The target here is a glyoxalase/bleomycin resistance protein/dioxygenase from Methanofollis, possibly one domain of it, and the binder is a nanobody.

Target sequence: MDITFRSTVLFVNNIERSKAFYVDLLGQEMDMDLGVNVGFIGGLALWERTYVNGLLYAGKMPQGEASAPPMEVYFETTEIEALARRVAEAGVRLLHPLQEQPWAQRAIRFFDPDGHLVEAAEPMPAVVARLAAEGMSEAAISERTTLPPHIVSAMLENEFCD
Starting nanobody, numbered sequentially along the chain: QVQLVESGGGLVQAGGSLRLSCAASGFISRVWRMEWYRQAPGKEREGKVAAITSGHGTRYADSVKGRFTISRDNAKNTVYLQMNSLKPEDTAVYYCNVIARESKRNYDSYWGQGTQVTVSA

Predicted starting complex, target first:
Amino acid sequence: MDITFRSTVLFVNNIERSKAFYVDLLGQEMDMDLGVNVGFIGGLALWERTYVNGLLYAGKMPQGEASAPPMEVYFETTEIEALARRVAEAGVRLLHPLQEQPWAQRAIRFFDPDGHLVEAAEPMPAVVARLAAEGMSEAAISERTTLPPHIVSAMLENEFCD
Amino acid sequence: QVQLVESGGGLVQAGGSLRLSCAASGFISRVWRMEWYRQAPGKEREGKVAAITSGHGTRYADSVKGRFTISRDNAKNTVYLQMNSLKPEDTAVYYCNVIARESKRNYDSYWGQGTQVTVSA
Repeated sequence: MDITFRSTVLFVNNIERSKAFYVDLLGQEMDMDLGVNVGFIGGLALWERTYVNGLLYAGKMPQGEASAPPMEVYFETTEIEALARRVAEAGVRLLHPLQEQPWAQRAIRFFDPDGHLVEAAEPMPAVVARLAAEGMSEAAISERTTLPPHIVSAMLENEFCD
Repeated sequence: QVQLVESGGGLVQAGGSLRLSCAASGFISRVWRMEWYRQAPGKEREGKVAAITSGHGTRYADSVKGRFTISRDNAKNTVYLQMNSLKPEDTAVYYCNVIARESKRNYDSYWGQGTQVTVSA
């Protein structure tokens, strides 16, 4: 049986506000804009909540709960420091500022206009390169990042021996 | 489960050419890096001969530089190894290795079963 993941759809209260967040702040490229339904290259999509309520909930969509979001949307950038500054200047609510995770990846977590949790983080190849530039051995990098040793070696472009 | 399928091996005379293919089903868009390895007769371990990364950077072992070219076709979920000016010392079983991103920060590797290349004098 073929079941394939294709997209994540966020329900939003104001589609234009959310477009500003994902296009202008996060640099995402739209591949579809039908007004109440917007799609981005990569599979993220937005549906306006009023449309969702009518279509899927028959006007009875549950409202506002004060609980932790059950999920996050994950983005990567090599320009993590610049993005963290832009996020701070935009005044968005943070879960935490830019900080190093136990696996050495730097990440920032913040909320979109509708309370969806968003993570922006370094790509792991950039993390591995940074740790190597700080003088760490491949074995130490593998232990710190929890990446398998041969993955670390490939990220560093090491050891072409036939 | 997804498998890698190598093809294009065979017997060829020295100075000849072969093109190896490695087809990956269903996950090439998540592929970060593809590598070709070879294990020569009598050798205990495989050696890495070529690699290509999702940004299309390529790397080669010194023994094959200028003779081998690695490439990828994302539309066909396939990586290729063009082998020119083949020598008897290129005789080996050639293995495709794919490093794919499985989720956020997780990477896994997958191996093909190998294809025999034999270069006669």

The structures are models, and every change in binding described below is a structure prediction model's judgment of its own predicted interface, not a laboratory measurement.

The first round took Tyr107→Arg, in the CDR3 loop of the nanobody. Tyr107 had lain against the target's Met124, Ile151 and Met155, a largely nonpolar patch. Predicted binding to the target after this replacement was reduced, and by a wide margin, so the starting design remained the template. The model could not place Arg107 with confidence, so its new contacts are unknown. A likely reason is that a charged side chain pays a cost when it is buried against nonpolar neighbors.

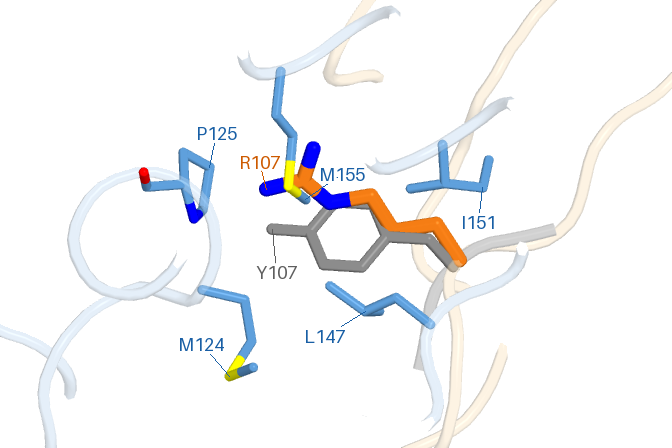
Tyr107→Arg laid onto the earlier design's pose, with the old side chain in gray, the new one in orange, and the target's Met124, Pro125, Leu147, Ile151 and Met155 in blue. The close-ups each come from a single predicted structure, whose polar contacts are dashed; a bond that most other predictions lack is treated as absent in the text.

The next round took Lys104→His, also in CDR3. Lys104 had formed salt bridges with the target's Glu72 and Glu119 and rested on Tyr74, but it also sat close to Arg109, which carries the same charge. Our model estimated that Lys104→His improved binding, and the variant became the new template. His104 still lay against Tyr74 and Glu119 and hydrogen-bonded to Glu119. Histidine is usually only weakly charged, so it probably relieved the repulsion from Arg109 while keeping a polar link to the acid.

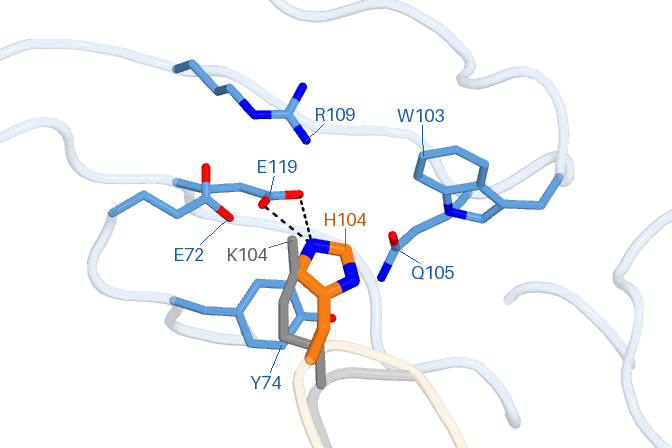
Lys104→His, with the target's Glu72, Tyr74, Trp103, Gln105, Arg109 and Glu119.

Lys48→Ile followed, in the framework. Lys48 had rested against the target's Phe160. When Lys48→Ile was introduced into the template, predicted binding to the target was greatly weakened, and the change was dropped. The position of Ile48 was too uncertain to read contacts from. Isoleucine is nonpolar and could in principle sit beside Phe160, so the loss may reflect the missing positive charge in a region that also holds the target's acidic Glu157 and Asp162.

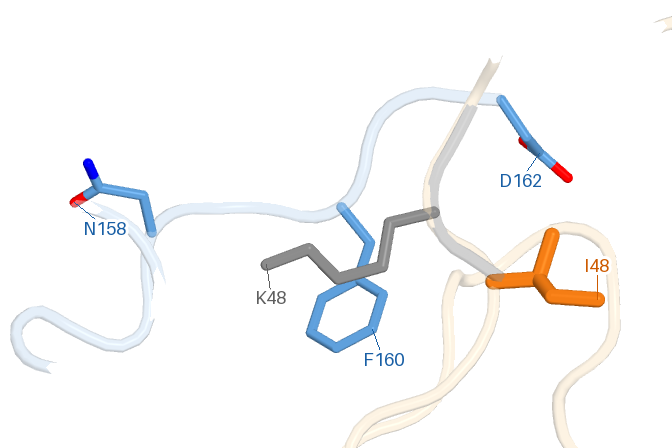
Lys48→Ile laid onto the earlier design's pose, with the target's Asn158, Phe160 and Asp162.

Two CDR3 replacements came together in the next round, His104→Asn and Asp108→Pro. His104 had its contacts with Tyr74 and Glu119, while Asp108 only grazed the target's Ile151. The double variant's predicted binding fell far below that of the template, which was kept. The whole nanobody shifted on the target. Asn104 made only slight contact with Tyr74 and Glu76, Pro108 had no lasting contact, and the salt bridge from the binder's Arg38 to the target's Asp162 was lost. Proline stiffens a backbone and may have disturbed the loop, but the two effects cannot be separated.

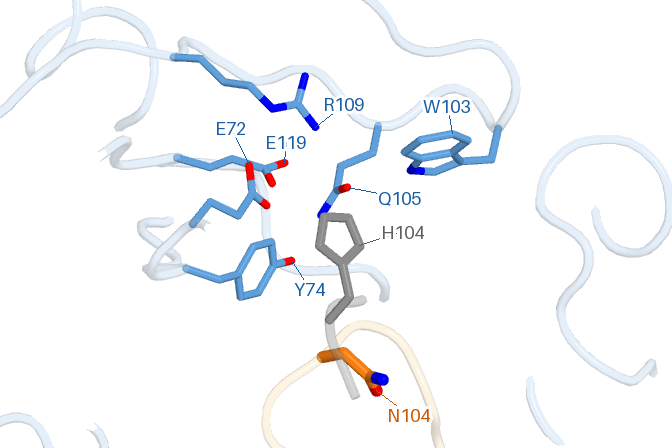
His104→Asn, with the target's Glu72, Tyr74, Trp103, Gln105, Arg109 and Glu119.

Arg105→Ile was tried next, one position along from His104. Arg105 had lain against the target's Trp103, Gln105 and Met124, and its side chain had hydrogen-bonded to Thr146 and to the backbone of Thr145. The Arg105→Ile change seemed to hurt predicted binding, by a clear but not extreme amount, and Arg105 was retained. Ile105 kept its contacts with Trp103 and Met124 but, being nonpolar, could not replace the hydrogen bonds. His104 also lost its hold on Glu119, which may have added to the loss.

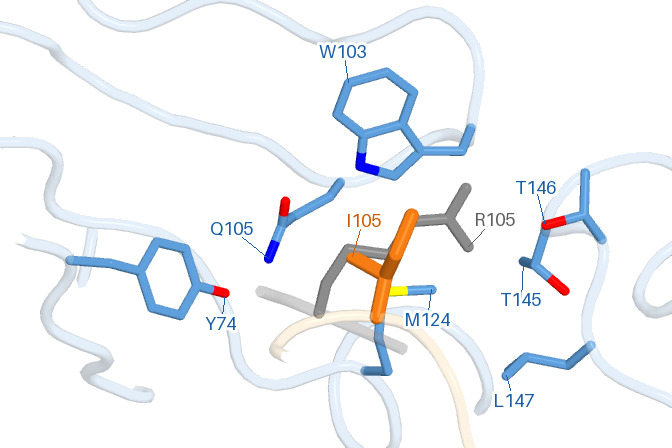
Arg105→Ile, with the target's Tyr74, Trp103, Gln105, Met124, Thr145, Thr146 and Leu147.

The following round paired Ala51→Trp in CDR2 with Arg101→Tyr in CDR3. Ala51 had sat against the target's Phe160, and Arg101 had formed a salt bridge with Glu76. Predicted binding to the target after this pair was sharply reduced, and neither replacement was carried forward. Tyr101 still packed against Glu76 and hydrogen-bonded to it, but Trp51 merely brushed Glu157. The pose moved, costing the salt bridges from Arg38 to Asp162 and from Arg59 to Glu157. The bulk of tryptophan in place of alanine may have forced that shift, though the pair does not prove it.

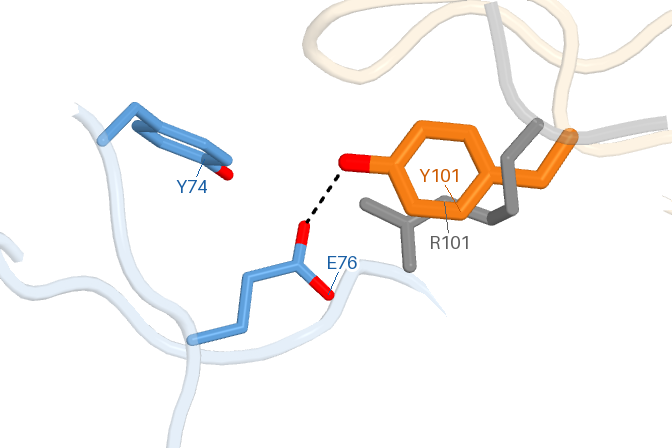
Arg101→Tyr, with the target's Tyr74 and Glu76.

Ile99→Glu came next, in CDR3, where Ile99 had rested on the target's Ile151. Our model estimated that Ile99→Glu severely diminished binding, so isoleucine stayed in the template. Glu99 had no reliable modelled position. The simplest inference is a mismatch of polarity: a negative charge had replaced a nonpolar side chain that faced another nonpolar one.

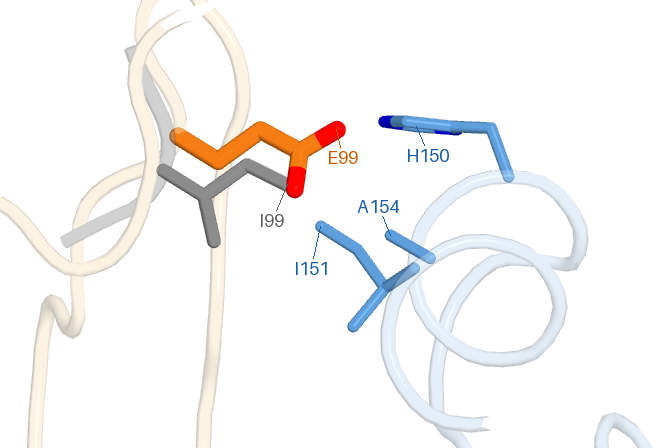
Ile99→Glu, with the target's His150, Ile151 and Ala154.

Position 104 was then revisited by itself with His104→Gln. The histidine had been touching Tyr74 and Glu119, with a hydrogen bond to the latter. When His104→Gln was introduced into the template, predicted binding to the target was weakened, plainly though not drastically, and His104 was kept. Gln104 still lay against Tyr74 but no longer reached Glu119. Glutamine is polar but has neither an aromatic ring nor any positive charge, which may be why it was a poorer partner for a tyrosine and an acid.

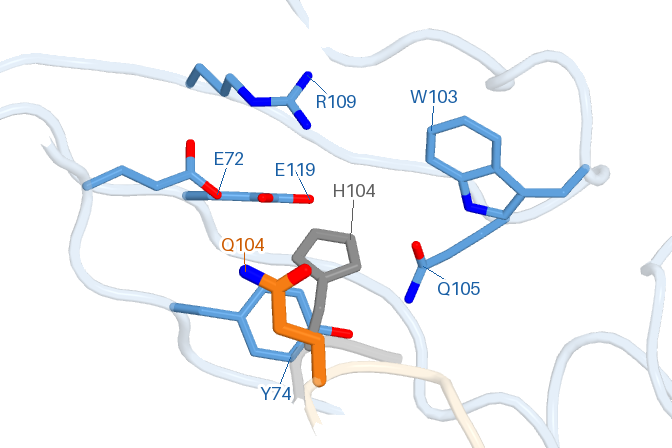
His104→Gln, with the target's Glu72, Tyr74, Trp103, Gln105, Arg109 and Glu119.

The next round joined Ile99→Val to Tyr107→Arg. Ile99 had its contact with Ile151, and Tyr107 now covered the target's Met124, Pro125, Leu147, Ile151 and Met155. The double variant badly underperformed the template in the predictions, and both original residues remained. Neither new side chain could be located dependably. Arginine at 107 had already done badly alone, so it is a sufficient explanation, and the milder Ile99→Val cannot be judged from this result.

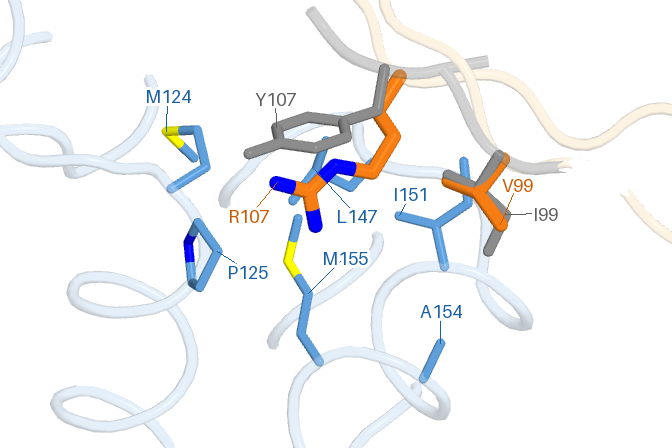
Tyr107→Arg and Ile99→Val laid onto the earlier design's pose, with the target's Met124, Pro125, Leu147, Ile151, Ala154 and Met155.

The same two positions were changed again, this time as Ile99→Tyr with Tyr107→Val. The old residues had the contacts just described, Ile99 on Ile151 and Tyr107 across the wider patch. This exchange seemed to hurt predicted binding severely, and the template did not change. Again, neither side chain had a trustworthy position. Valine is much smaller than tyrosine and would probably cover less of the nonpolar patch, but the crowding that Tyr99 might cause is an equally open possibility.

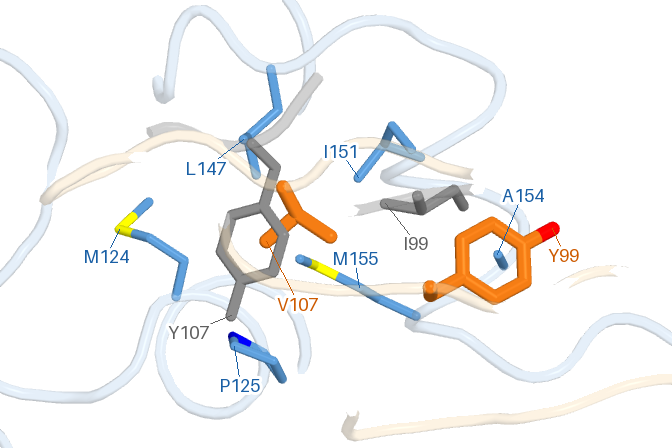
Tyr107→Val and Ile99→Tyr, with the target's Met124, Pro125, Leu147, Ile151, Ala154 and Met155.

Phe27→Leu moved to CDR1, to a residue with no lasting contact with the target. Predicted binding to the target after Phe27→Leu was essentially unchanged, and the template kept its phenylalanine. Leu27 did not touch the target either. Elsewhere, the side chain of Lys48 gained a hydrogen bond to the backbone of the target's Asn158, while His104 lost its packing on Glu119. A swap between two nonpolar residues away from the interface would be expected to matter little.

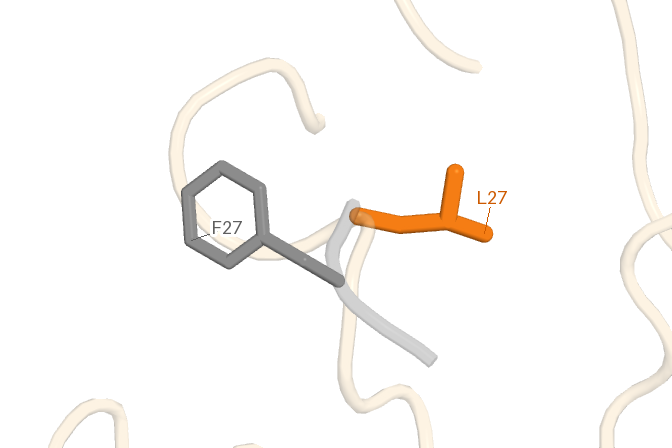
Phe27→Leu, with the old binder laid onto the new pose and no target residue close enough to be drawn.

Ala50→Val was tested next, in CDR2, where Ala50 just grazed the target's Phe160. Our model estimated that Ala50→Val diminished binding heavily, and the alanine stayed. Val50 made the same slight contact, but its neighbors suffered: Trp32 and Arg33 lost their packing on the target's Ala154, and Ala51 lost its packing on Phe160. Even the modest extra bulk of valine may have pushed the surrounding surface out of place.

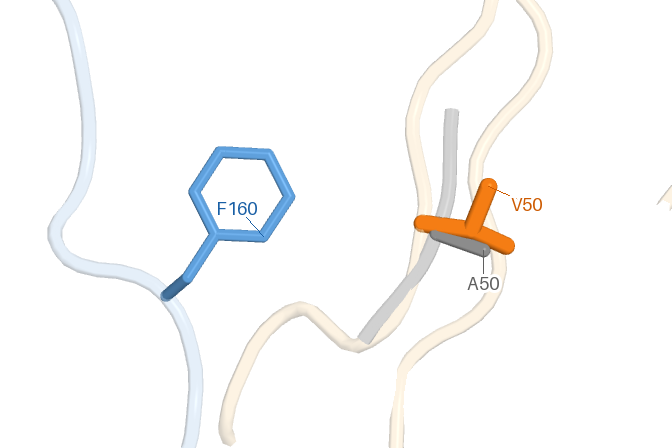
Ala50→Val, with the old binder laid onto the new pose and the target's Phe160.

The next round combined Lys48→Tyr with Tyr107→Val. Lys48 had lain against Phe160, and Tyr107 against its usual nonpolar patch from Met124 to Met155. When the two were introduced into the template, predicted binding to the target was greatly weakened, and both were set aside. The model was unsure where either new side chain sat. Losing the lysine's charge and the tyrosine's size could each have contributed, and the result does not divide the blame.

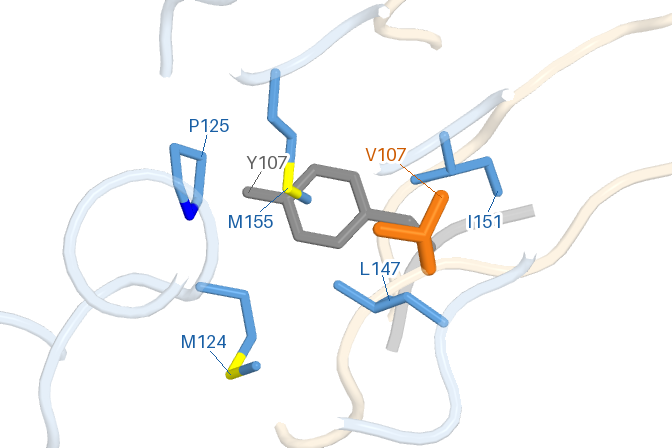
Tyr107→Val, with the target's Met124, Pro125, Leu147, Ile151 and Met155.

Gly47→Ile followed, in the framework, at a residue that came only marginally near the target's Cys161 and Asp162. The variant's predicted binding paralleled that of the template, which was left as it was. Ile47 stayed marginally near Cys161. Arg38 lost its salt bridge with Asp162, while the backbone of Ser63 gained a hydrogen bond to that same acid. One polar contact may have offset the other.

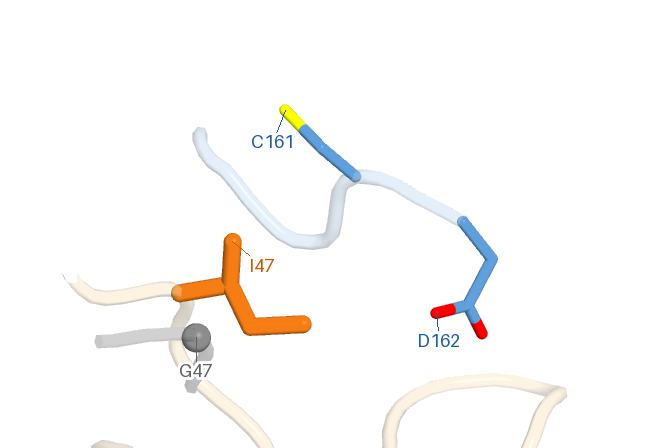
Gly47→Ile, with the target's Cys161 and Asp162.

Two CDR3 arginines were replaced together in the next round, as Arg101→Gln and Arg105→His. Arg101 had its salt bridge with Glu76. Arg105 had packed against Trp103, Gln105 and Met124 and hydrogen-bonded to Thr146 and the backbone of Thr145. The paired change seemed to help predicted binding, by a plain margin, and the double variant became the new template. Gln101 hydrogen-bonded to Glu76, His105 kept its packing on Trp103 and Met124, and His104 now also lay against Trp103. Direct contacts at 105 were fewer, so the contact list does not fully explain the gain; less crowding of positive charge near the target's Arg109 is one possibility.

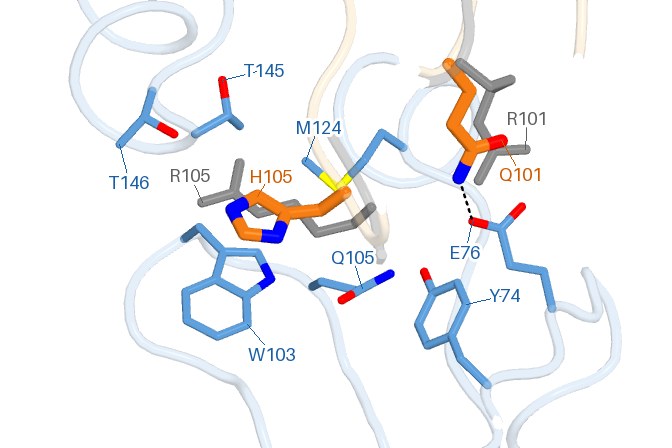
Arg105→His and Arg101→Gln, with the target's Tyr74, Glu76, Trp103, Gln105, Met124, Thr145 and Thr146.

Lys48→Arg and Ala51→Ile were then made together. Lys48 now packed on Phe160, hydrogen-bonded through its side chain to the backbone of Asn158, and shared a backbone-to-backbone hydrogen bond with Cys161. Ala51 also sat on Phe160. Predicted binding to the target after this pair was reduced by a large amount, and the template stood. Arg48 kept its contacts with Asn158 and Phe160 but lost the backbone link to Cys161, while His104 lost its packing on Trp103 and Glu119. Since charge was preserved at 48, added size is the likelier problem, at one position or both.

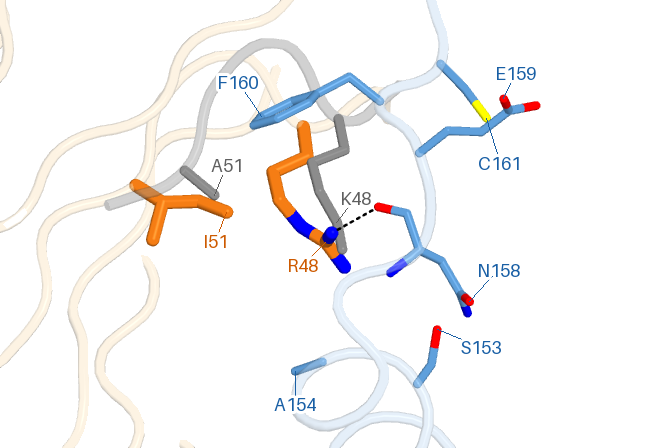
Lys48→Arg and Ala51→Ile, with the target's Ser153, Ala154, Asn158, Glu159, Phe160 and Cys161.

Lys48→Leu was next, together with Gln101→Lys. Lys48 had the three contacts just listed, and Gln101 had its hydrogen bond to Glu76. Our model estimated that the pair diminished binding severely, and neither was adopted. Lys101 did form a salt bridge with Glu76, yet Leu48 held no lasting contact and the pose shifted, with Arg38 losing Asp162 and Ala51 losing Phe160. Leucine cannot supply the polar side-chain contact that lysine made, a plausible though unisolated cause.

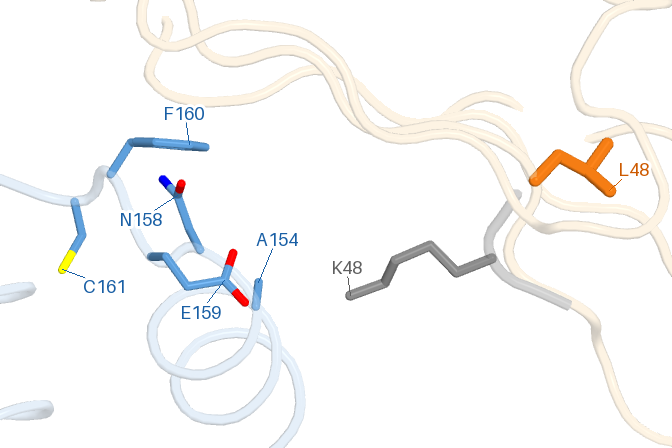
Lys48→Leu, with the target's Ala154, Asn158, Glu159, Phe160 and Cys161.

That left the template from the Arg101→Gln and Arg105→His round as the overall best. It differs from the start by those two replacements and Lys104→His, and was predicted to bind far better than the start, with moderate confidence in its interface.

Best design: QVQLVESGGGLVQAGGSLRLSCAASGFISRVWRMEWYRQAPGKEREGKVAAITSGHGTRYADSVKGRFTISRDNAKNTVYLQMNSLKPEDTAVYYCNVIAQESHHNYDSYWGQGTQVTVSA

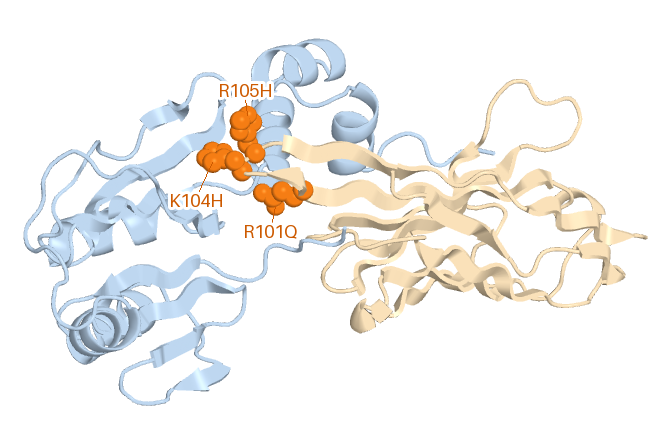
The whole final complex, with the target in pale blue, the binder in pale orange, and the side chains that differ from the start as orange spheres.

The predictions favor a binder that matches three different surfaces of this target. The nonpolar patch around Met124, Ile151 and Met155 wants a large aromatic side chain at 107 and a nonpolar one at 99. Tyr107 and Ile99 served there, and a charge at either position was heavily penalized on its own. Valine at 107 appeared only in failed pairs, and valine or tyrosine at 99 only alongside changes at 107, so those remain less certain.

The acidic edge near Glu76 and Glu119 favors polar side chains without too much positive charge, since the target's Arg109 is close by. At 104, histidine was predicted to be better than either lysine or glutamine. At 105, isoleucine was worse than arginine, while histidine succeeded in company with Gln101. Glu76 accepted both arginine and glutamine as partners at 101, but which half of that pair helped is unknown.

Around Phe160 and the target's acidic tail, the predictions favor keeping Lys48. Isoleucine failed there alone, and tyrosine, arginine and leucine failed in pairs. Small residues suit 50 and 51: valine at 50 was costly by itself, while the evidence against tryptophan and isoleucine at 51 comes only from pairs. Trp32, Arg33, Arg59 and Ser109 also make contacts but were never varied, so their importance is inferred only from the modelled pose. Positions 27 and 47 tolerated the single changes tried and seem to offer little to gain. What to avoid, then, is charge against the nonpolar patch, extra bulk beside Phe160, and the loss of polar contacts near the acids.